The surface that this minibinder covered on its target, a polymerase nucleotidyl transferase domain-containing protein from Pseudomonadota, centred on a helix with exposed hydrophobic side chains. Acidic residues clustered near one end, while aromatic residues and loops of mixed charge surrounded the other.

Target sequence: MARHHATFSTRSAKRAAEIFVDRLRDRYDVERAILFGSRARGDHRPDSDVDLAIVLRGERQDFIGTKLDMAGIAFDVMLETGLLVQAFPIWGDDLAHPERFANPTLIRAIASEGIGVA

Starting binder, 92 residues: MRRLSRRARRRLARFGSPLSKGFLDYLEDRIDRRLARRGIRPRDVPRTIIDRALARQFEDLADAAAESSRRGDDDDFARLFRRARARLARRR

Here is the predicted structure of the unmutated complex.
Amino acid sequence: MARHHATFSTRSAKRAAEIFVDRLRDRYDVERAILFGSRARGDHRPDSDVDLAIVLRGERQDFIGTKLDMAGIAFDVMLETGLLVQAFPIWGDDLAHPERFANPTLIRAIASEGIGVA
Amino acid sequence: MRRLSRRARRRLARFGSPLSKGFLDYLEDRIDRRLARRGIRPRDVPRTIIDRALARQFEDLADAAAESSRRGDDDDFARLFRRARARLARRR
């Protein structure tokens, strides 16, 4: 019984993630999206953000500009689904190299607890 | 200009007063344009939804600044400042 309510919340987050990624693919070459954070752990509140790591193919680009593009799409998804996606772009094989990031602990958490969703 | 969360304001203020206001106005403008494309007036959206979106974008900027600094890409943030200022100047 207890495992099923966590699954329902993760399913809703997966739907929001799918819509987000589908629209993001209009402008970016998305390899995959990884749900992480409280929703992946199952300890989220109903209003928790949907934390996504977005693995992009190709060379690293303007990090700030990319996050702002993603924030715009996330706003649209929130209006449609009620869930706010918080996306974090990761290029190439950088996920395997936490030391390349300002917050290596976050990258390790994505790698260890993340759930592929698109 | 819409009311931002106290946390979001504190984080953005760390980037300097005139440029921080420019970023706030820039983010507000981005939200308003997306609403306008949908035919939605900002006042018709619950305040908590707008505030949450703006607060999230400010957290994203703070995180992005940290990432840019870690990678030695401080020029990315300067480019964003220039874009934000240029866009706001054209609207006036």
């Amino acid at each position: 019984m207890a495992r099923h309510h966590a699954t329902f919340s993760t399913r809703s987050a997966k739907r929001a993630a799918e819509i987000f990624v589908d629209r993001l693919r209009d402008r970016y070459d998305v390899e995959r999206a990884i749900l992480f954070g409280s929703r992946a752990r199952g300890d989220h509140r109903p209003d928790s953000d949907v934390d996504l790591a977005i693995v992009l193919r190709g060379e690293r680009q303007d990090f700030i500009g990319t996050k702002l593009d993603m924030a715009g799409i996330a706003f649209d998804v929130m209006l449609e689904t009620g869930l706010l996606v918080q996306a974090f772009p990761i290029w190439g094989d950088d996920l395997a190299h936490p030391e390349r990031f300002a917050n290596p602990t976050l990258i390790r958490a994505i790698a260890s607890e993340g759930i592929g969703v698109a | 200009m819409r009311r931002l969360s106290r946390r979001a304001r504190r984080r953005l203020a760390r980037f300097g007063s005139p440029l921080s206001k420019g970023f706030l106005d820039y983010l507000e403008d981005r939200i308003d344009r997306r609403l306008a494309r949908r035919g939605i007036r900002p006042r018709d959206v619950p305040r908590t939804i707008i505030d949450r979106a703006l607060a999230r974008q400010f957290e994203d900027l703070a995180d992005a600044a940290a990432e840019s600094s870690r990678r030695g890409d401080d020029d990315d943030f300067a480019r964003l400042f220039r874009r934000a200022r240029a866009r706001l100047a054209r609207r006036r």

All structures and outcomes here were computed, and none was measured in an experiment. Each design was made from, and compared with, the best so far, called the incumbent. Residues belong to the binder unless marked as the target's.

## Design 1: D75P+L80A

D75P+L80A underperformed the starting binder in silico. In helix 4, L80 had rested against target I64 and L68, while D75 had no stable contact. The variant could not be placed reliably, so lost packing and distortion of the helix by proline were both possible causes.

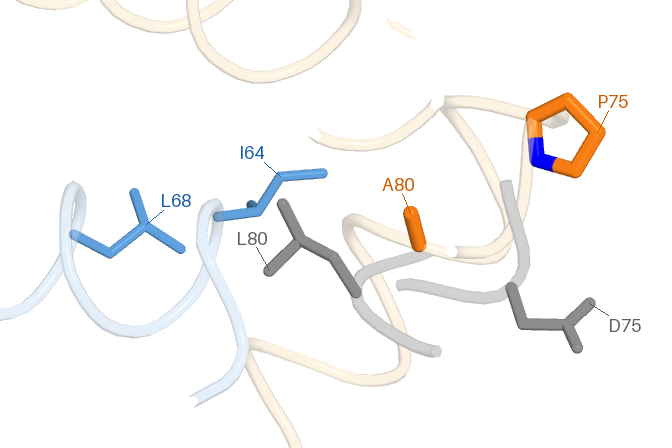
L80A and D75P are shown with target I64 and L68, with old side chains gray, new ones orange and target residues blue. Only one of the repeated predictions is pictured each time, with dashes for its possible hydrogen bonds; the text counts only contacts that most of the models share.

## Design 2: R34K+A66V

R34K+A66V was predicted to impair binding severely. R34, in helix 2, had formed a salt bridge with target D76 and a hydrogen bond to the backbone of target G72. A66, in helix 3, had only grazed target A102. No dependable pose emerged. Lysine keeps the charge but may not bridge both partners as arginine can, although valine could also have been responsible.

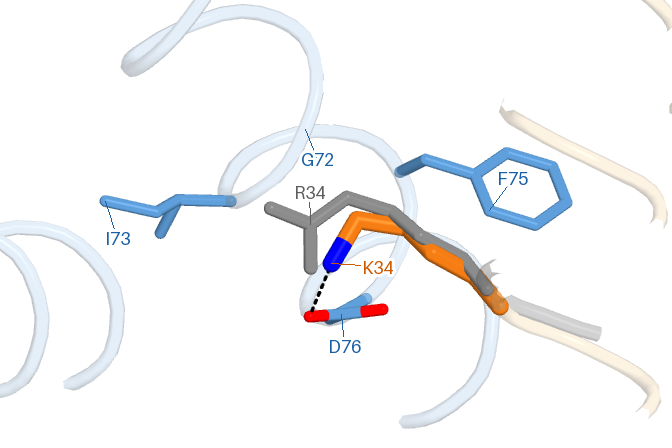
R34K is shown with target G72, I73, F75 and D76.

## Design 3: R52L

On its own, R52L was expected to reduce affinity. This helix 3 arginine had paired with target D49 and hydrogen-bonded to the backbone of target D47. Leucine kept only the packing against target L84, suggesting that hydrophobic contact could not replace the polar links to this acidic loop.

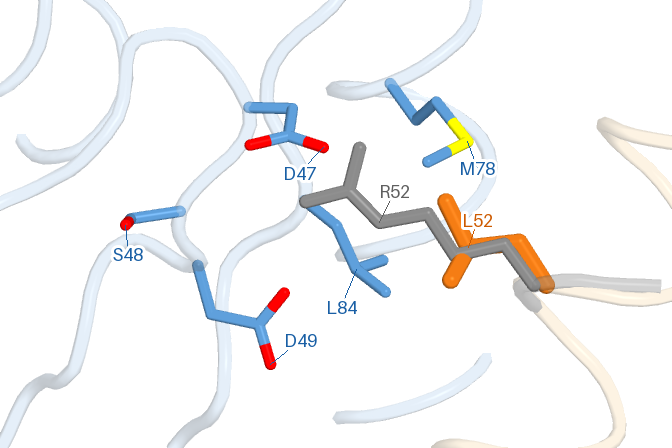
R52L appears beside target D47, S48, D49, M78 and L84.

## Design 4: R30K+I49H

With R30K+I49H, the binder underperformed in silico. R30, in helix 2, had lain against target L68 and bonded to its backbone, while I49, in helix 3, had touched target M78. The more polar histidine may have suited methionine poorly, but the new pose was uncertain and neither mutation was tested alone.

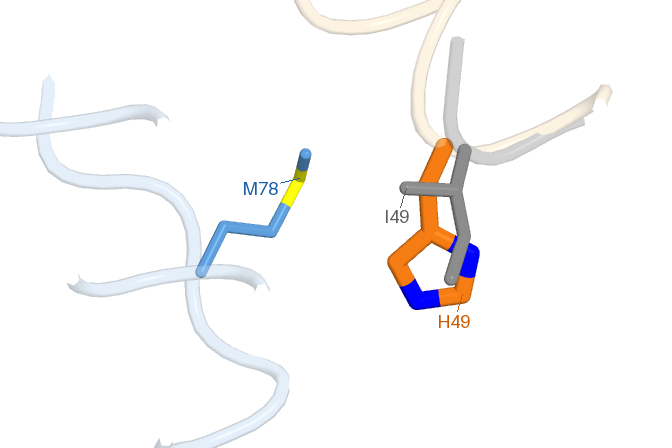
I49H is shown near target M78, with the variant laid onto the earlier design's pose.

## Design 5: R30S+L61V

R30S+L61V left predicted binding about the same, and the incumbent stayed. Both positions gave up packing on target L68, and V61, in helix 3, only brushed target F63 and I64. The pose shifted: R34 and R52 lost their original hydrogen bonds to the target backbone and I50 left target F75, while L35 and R38 reached target L79 and R52 gained a backbone hydrogen bond with target Q86. Gains may have offset losses.

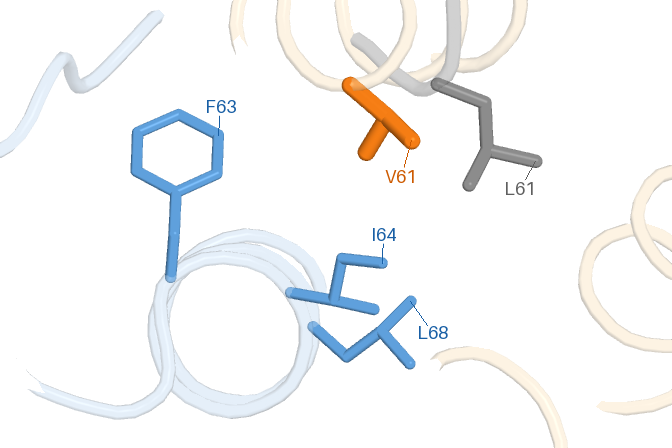
L61V is shown with target F63, I64 and L68.

## Design 6: R38L+R56I

A large loss of affinity was expected from R38L+R56I. R38, in helix 2, had formed salt bridges with target D76 and E80, despite lying near target R23. R56, in helix 3, had engaged target D49, L84 and Q86. The variant had no convincing placement, plausibly because hydrophobic side chains could not pair with those acids.

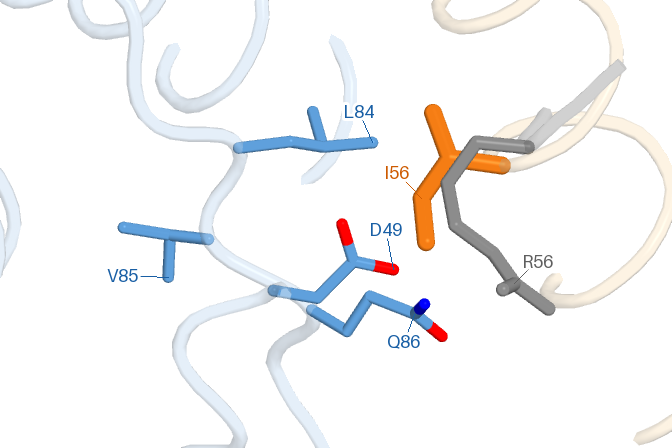
R56I appears with target D49, L84, V85 and Q86.

## Design 7: R52Q

The single mutation R52Q was predicted to impair binding, and its pose was unresolved. Glutamine can donate hydrogen bonds but cannot form the salt bridge to target D49. Together with R52L, this suggested a need for arginine's charge or reach.

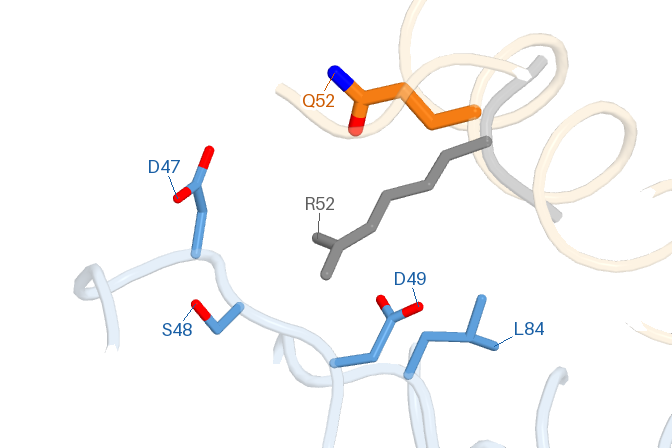
R52Q is shown with target D47, S48, D49 and L84.

## Design 8: D60G+R71L

D60G+R71L outperformed the incumbent in silico by a wide margin, and both helix 3 mutations were carried forward. R71 had pressed its positive charge against target R60, and leucine kept that packing without the repulsion. G60 gave up a salt bridge with target K67, and Y26 replaced L80 against target L68. Charge relief was a plausible explanation, though glycine's share could not be separated.

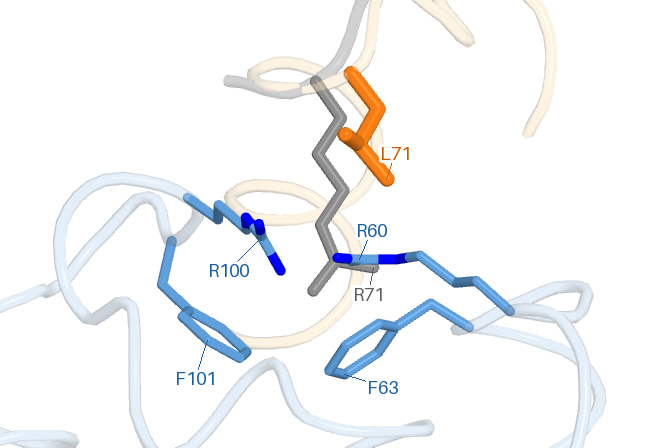
R71L is shown with target R60, F63, R100 and F101.

## Design 9: L27E+R30E

L27E+R30E was expected to reduce affinity sharply. In helix 2, L27 had skimmed target L68 and R30 had bonded to its backbone. No reliable pose remained. Two new acids probably fitted badly beside that leucine and the acidic target D69.

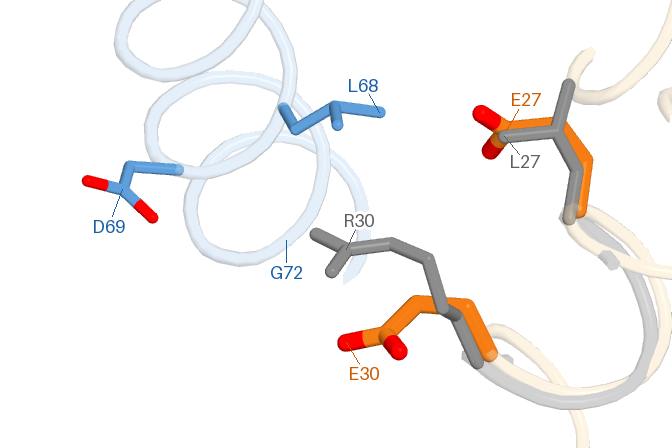
R30E and L27E appear with target L68, D69 and G72.

## Design 10: S17P+Q57T

The S17P+Q57T design underperformed in silico. Loop position 17 had no lasting target contact before or after, and T57, in helix 3, still met target A71. Y26 lost its packing on target L68, but the contacts offered no clear explanation.

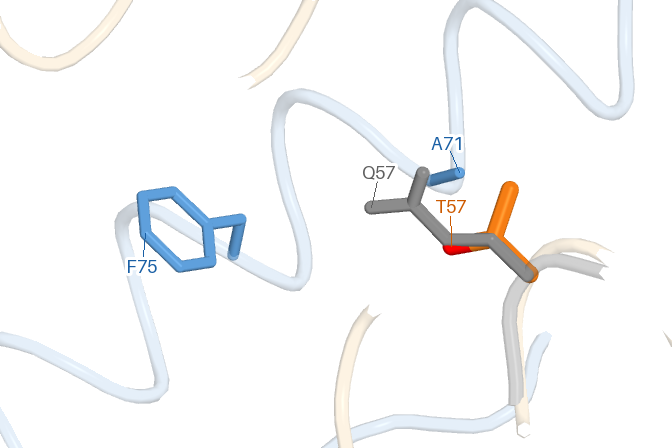
Q57T is shown with target A71 and F75.

## Design 11: R70H+D76E

R70H+D76E was predicted to improve binding and became the incumbent. H70, in helix 3, kept the packing on target F101 and A102 and added a hydrogen bond to the former's backbone. In helix 4, E76 remained near the like charge of target D62, but now packed against target D62 and I64 and bonded to the backbone of target F63, I64 and G65. Glutamate's extra carbon may have supplied the reach. E67 also gained a bond to the backbone of target N103. Either mutation could have driven the gain.

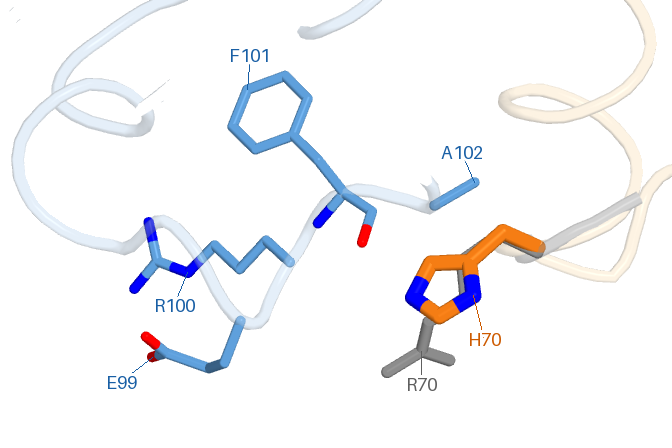
R70H appears beside target E99, R100, F101 and A102.

## Design 12: R52L+A65V

R52L+A65V underperformed heavily in silico. Leucine again lost the links to target D47 and D49, and now scarcely reached target M78 and L84. V65, in helix 3, touched target I64 as alanine had. The result fitted the earlier losses at position 52, though valine may have added a cost.

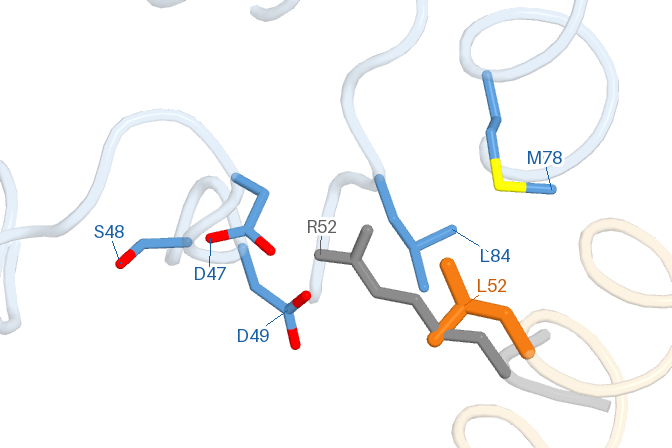
R52L is shown with target D47, S48, D49, M78 and L84.

## Design 13: L35V+R79M

Binding was predicted to be much impaired by L35V+R79M. V35, in helix 2, still contacted target F75, whereas M79, in helix 4, lost arginine's salt bridge to target D62. E76 also lost its bond to target G65. The missing charge pair was a likely contributor, but the shorter valine could not be excluded.

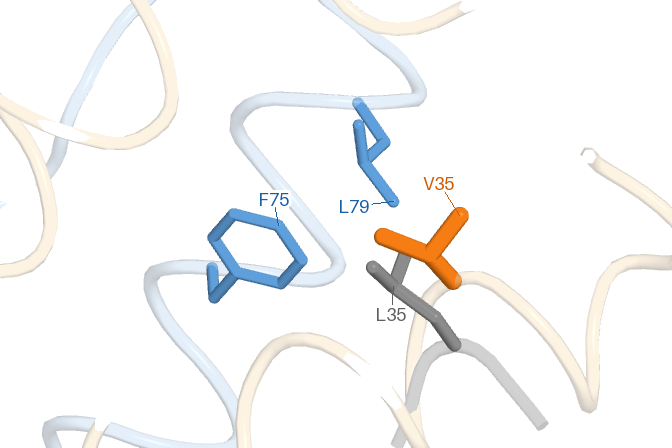
L35V appears with target F75 and L79.

## Design 14: R56S+E67M

R56S+E67M was expected to reduce affinity greatly. S56 contacted target L84 and Q86 but lost the salt bridge to target D49. M67, in helix 3, stayed against target F88 and F101 without glutamate's bonds to the backbone of target A102 and N103. The remaining contacts apparently could not make up for these polar losses.

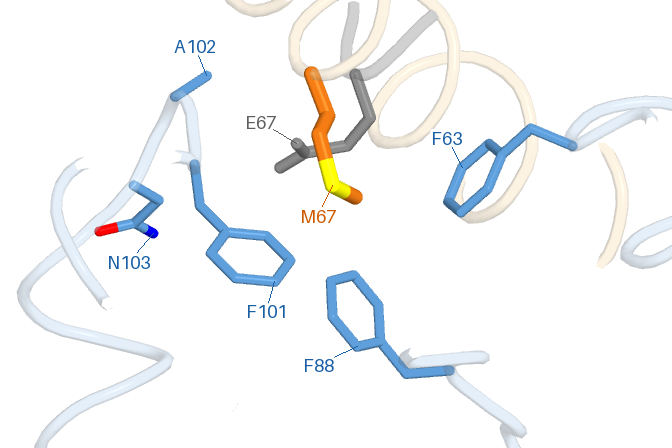
E67M is shown with target F63, F88, F101, A102 and N103.

## Design 15: D73R

D73R was expected to enhance affinity and was carried forward. This loop mutation exchanged one like-charge neighbour, target D62, for another, target R60. E76 gained a salt bridge with target R60 and H70 a bond to the backbone of target E99, while E76 lost its bonds to target I64 and G65 and L71 left target F63. The benefit may therefore have come indirectly, through rearranged neighbours.

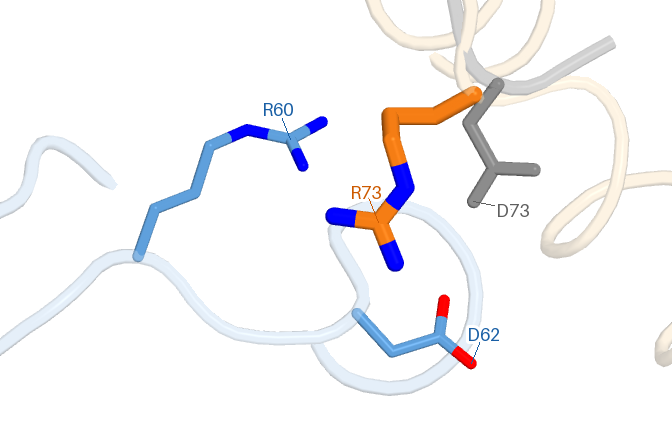
D73R appears with target R60 and D62.

## Design 16: P18D+L80V

P18D+L80V underperformed the incumbent in silico. Loop position 18 still made no stable target contact. V80 touched target L68 as well as target I64, while H70 lost its bond to target E99. The cause was unclear, and added contact alone did not ensure a better prediction.

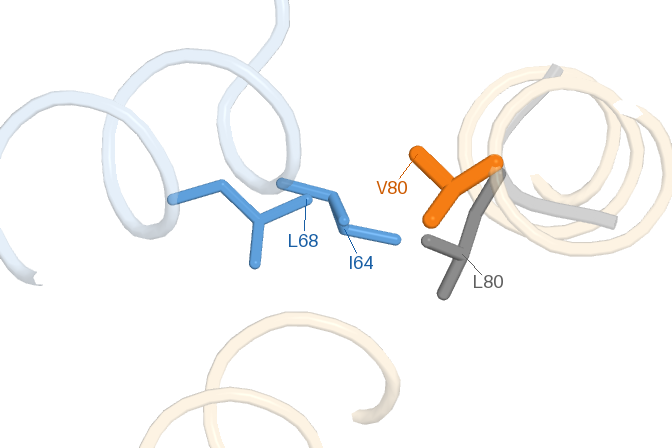
L80V is shown with target I64 and L68.

## The resulting binder

The best design carried D60G+R70H+R71L+D73R+D76E. It far outperformed the start in silico, and its interface was predicted with confidence.

Final sequence: MRRLSRRARRRLARFGSPLSKGFLDYLEDRIDRRLARRGIRPRDVPRTIIDRALARQFEGLADAAAESSHLGRDDEFARLFRRARARLARRR

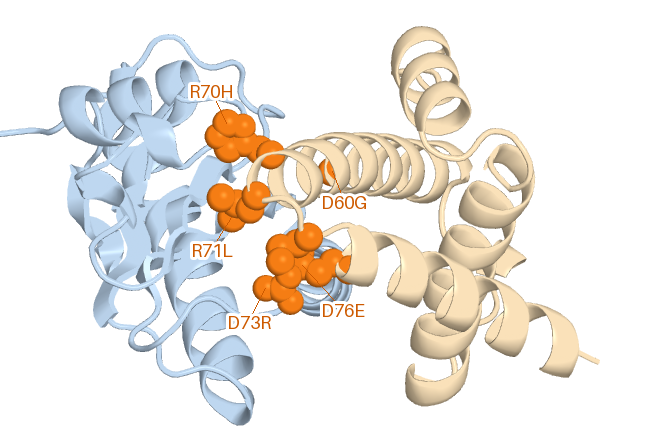
The whole final complex is shown with the target pale blue, the binder pale orange and side chains that differ from the start as orange spheres.

The predictions favored a hydrophobic centre held between polar anchors. I31, L35, I50 and A53 covered target F75, I49 met target M78, L61 met target L68, and A64, F77 and L80 gathered around target I64. At the acidic end, they favored arginines: R34 and R38 for target D76, R38 also for target E80, and R52 and R56 for target D49. Of these, only R52 was tested alone.

At the other end, the favored combination had E67, H70 and E76 hydrogen-bonding to the target backbone, uncharged L71 against target R60, R79 paired with target D62, and arginine rather than aspartate at position 73. Mostly on the evidence of paired mutations, the predictions argued against neutralizing the arginines that faced target acids, replacing E67 with a hydrophobic residue, shortening L80, or placing acids beside target L68.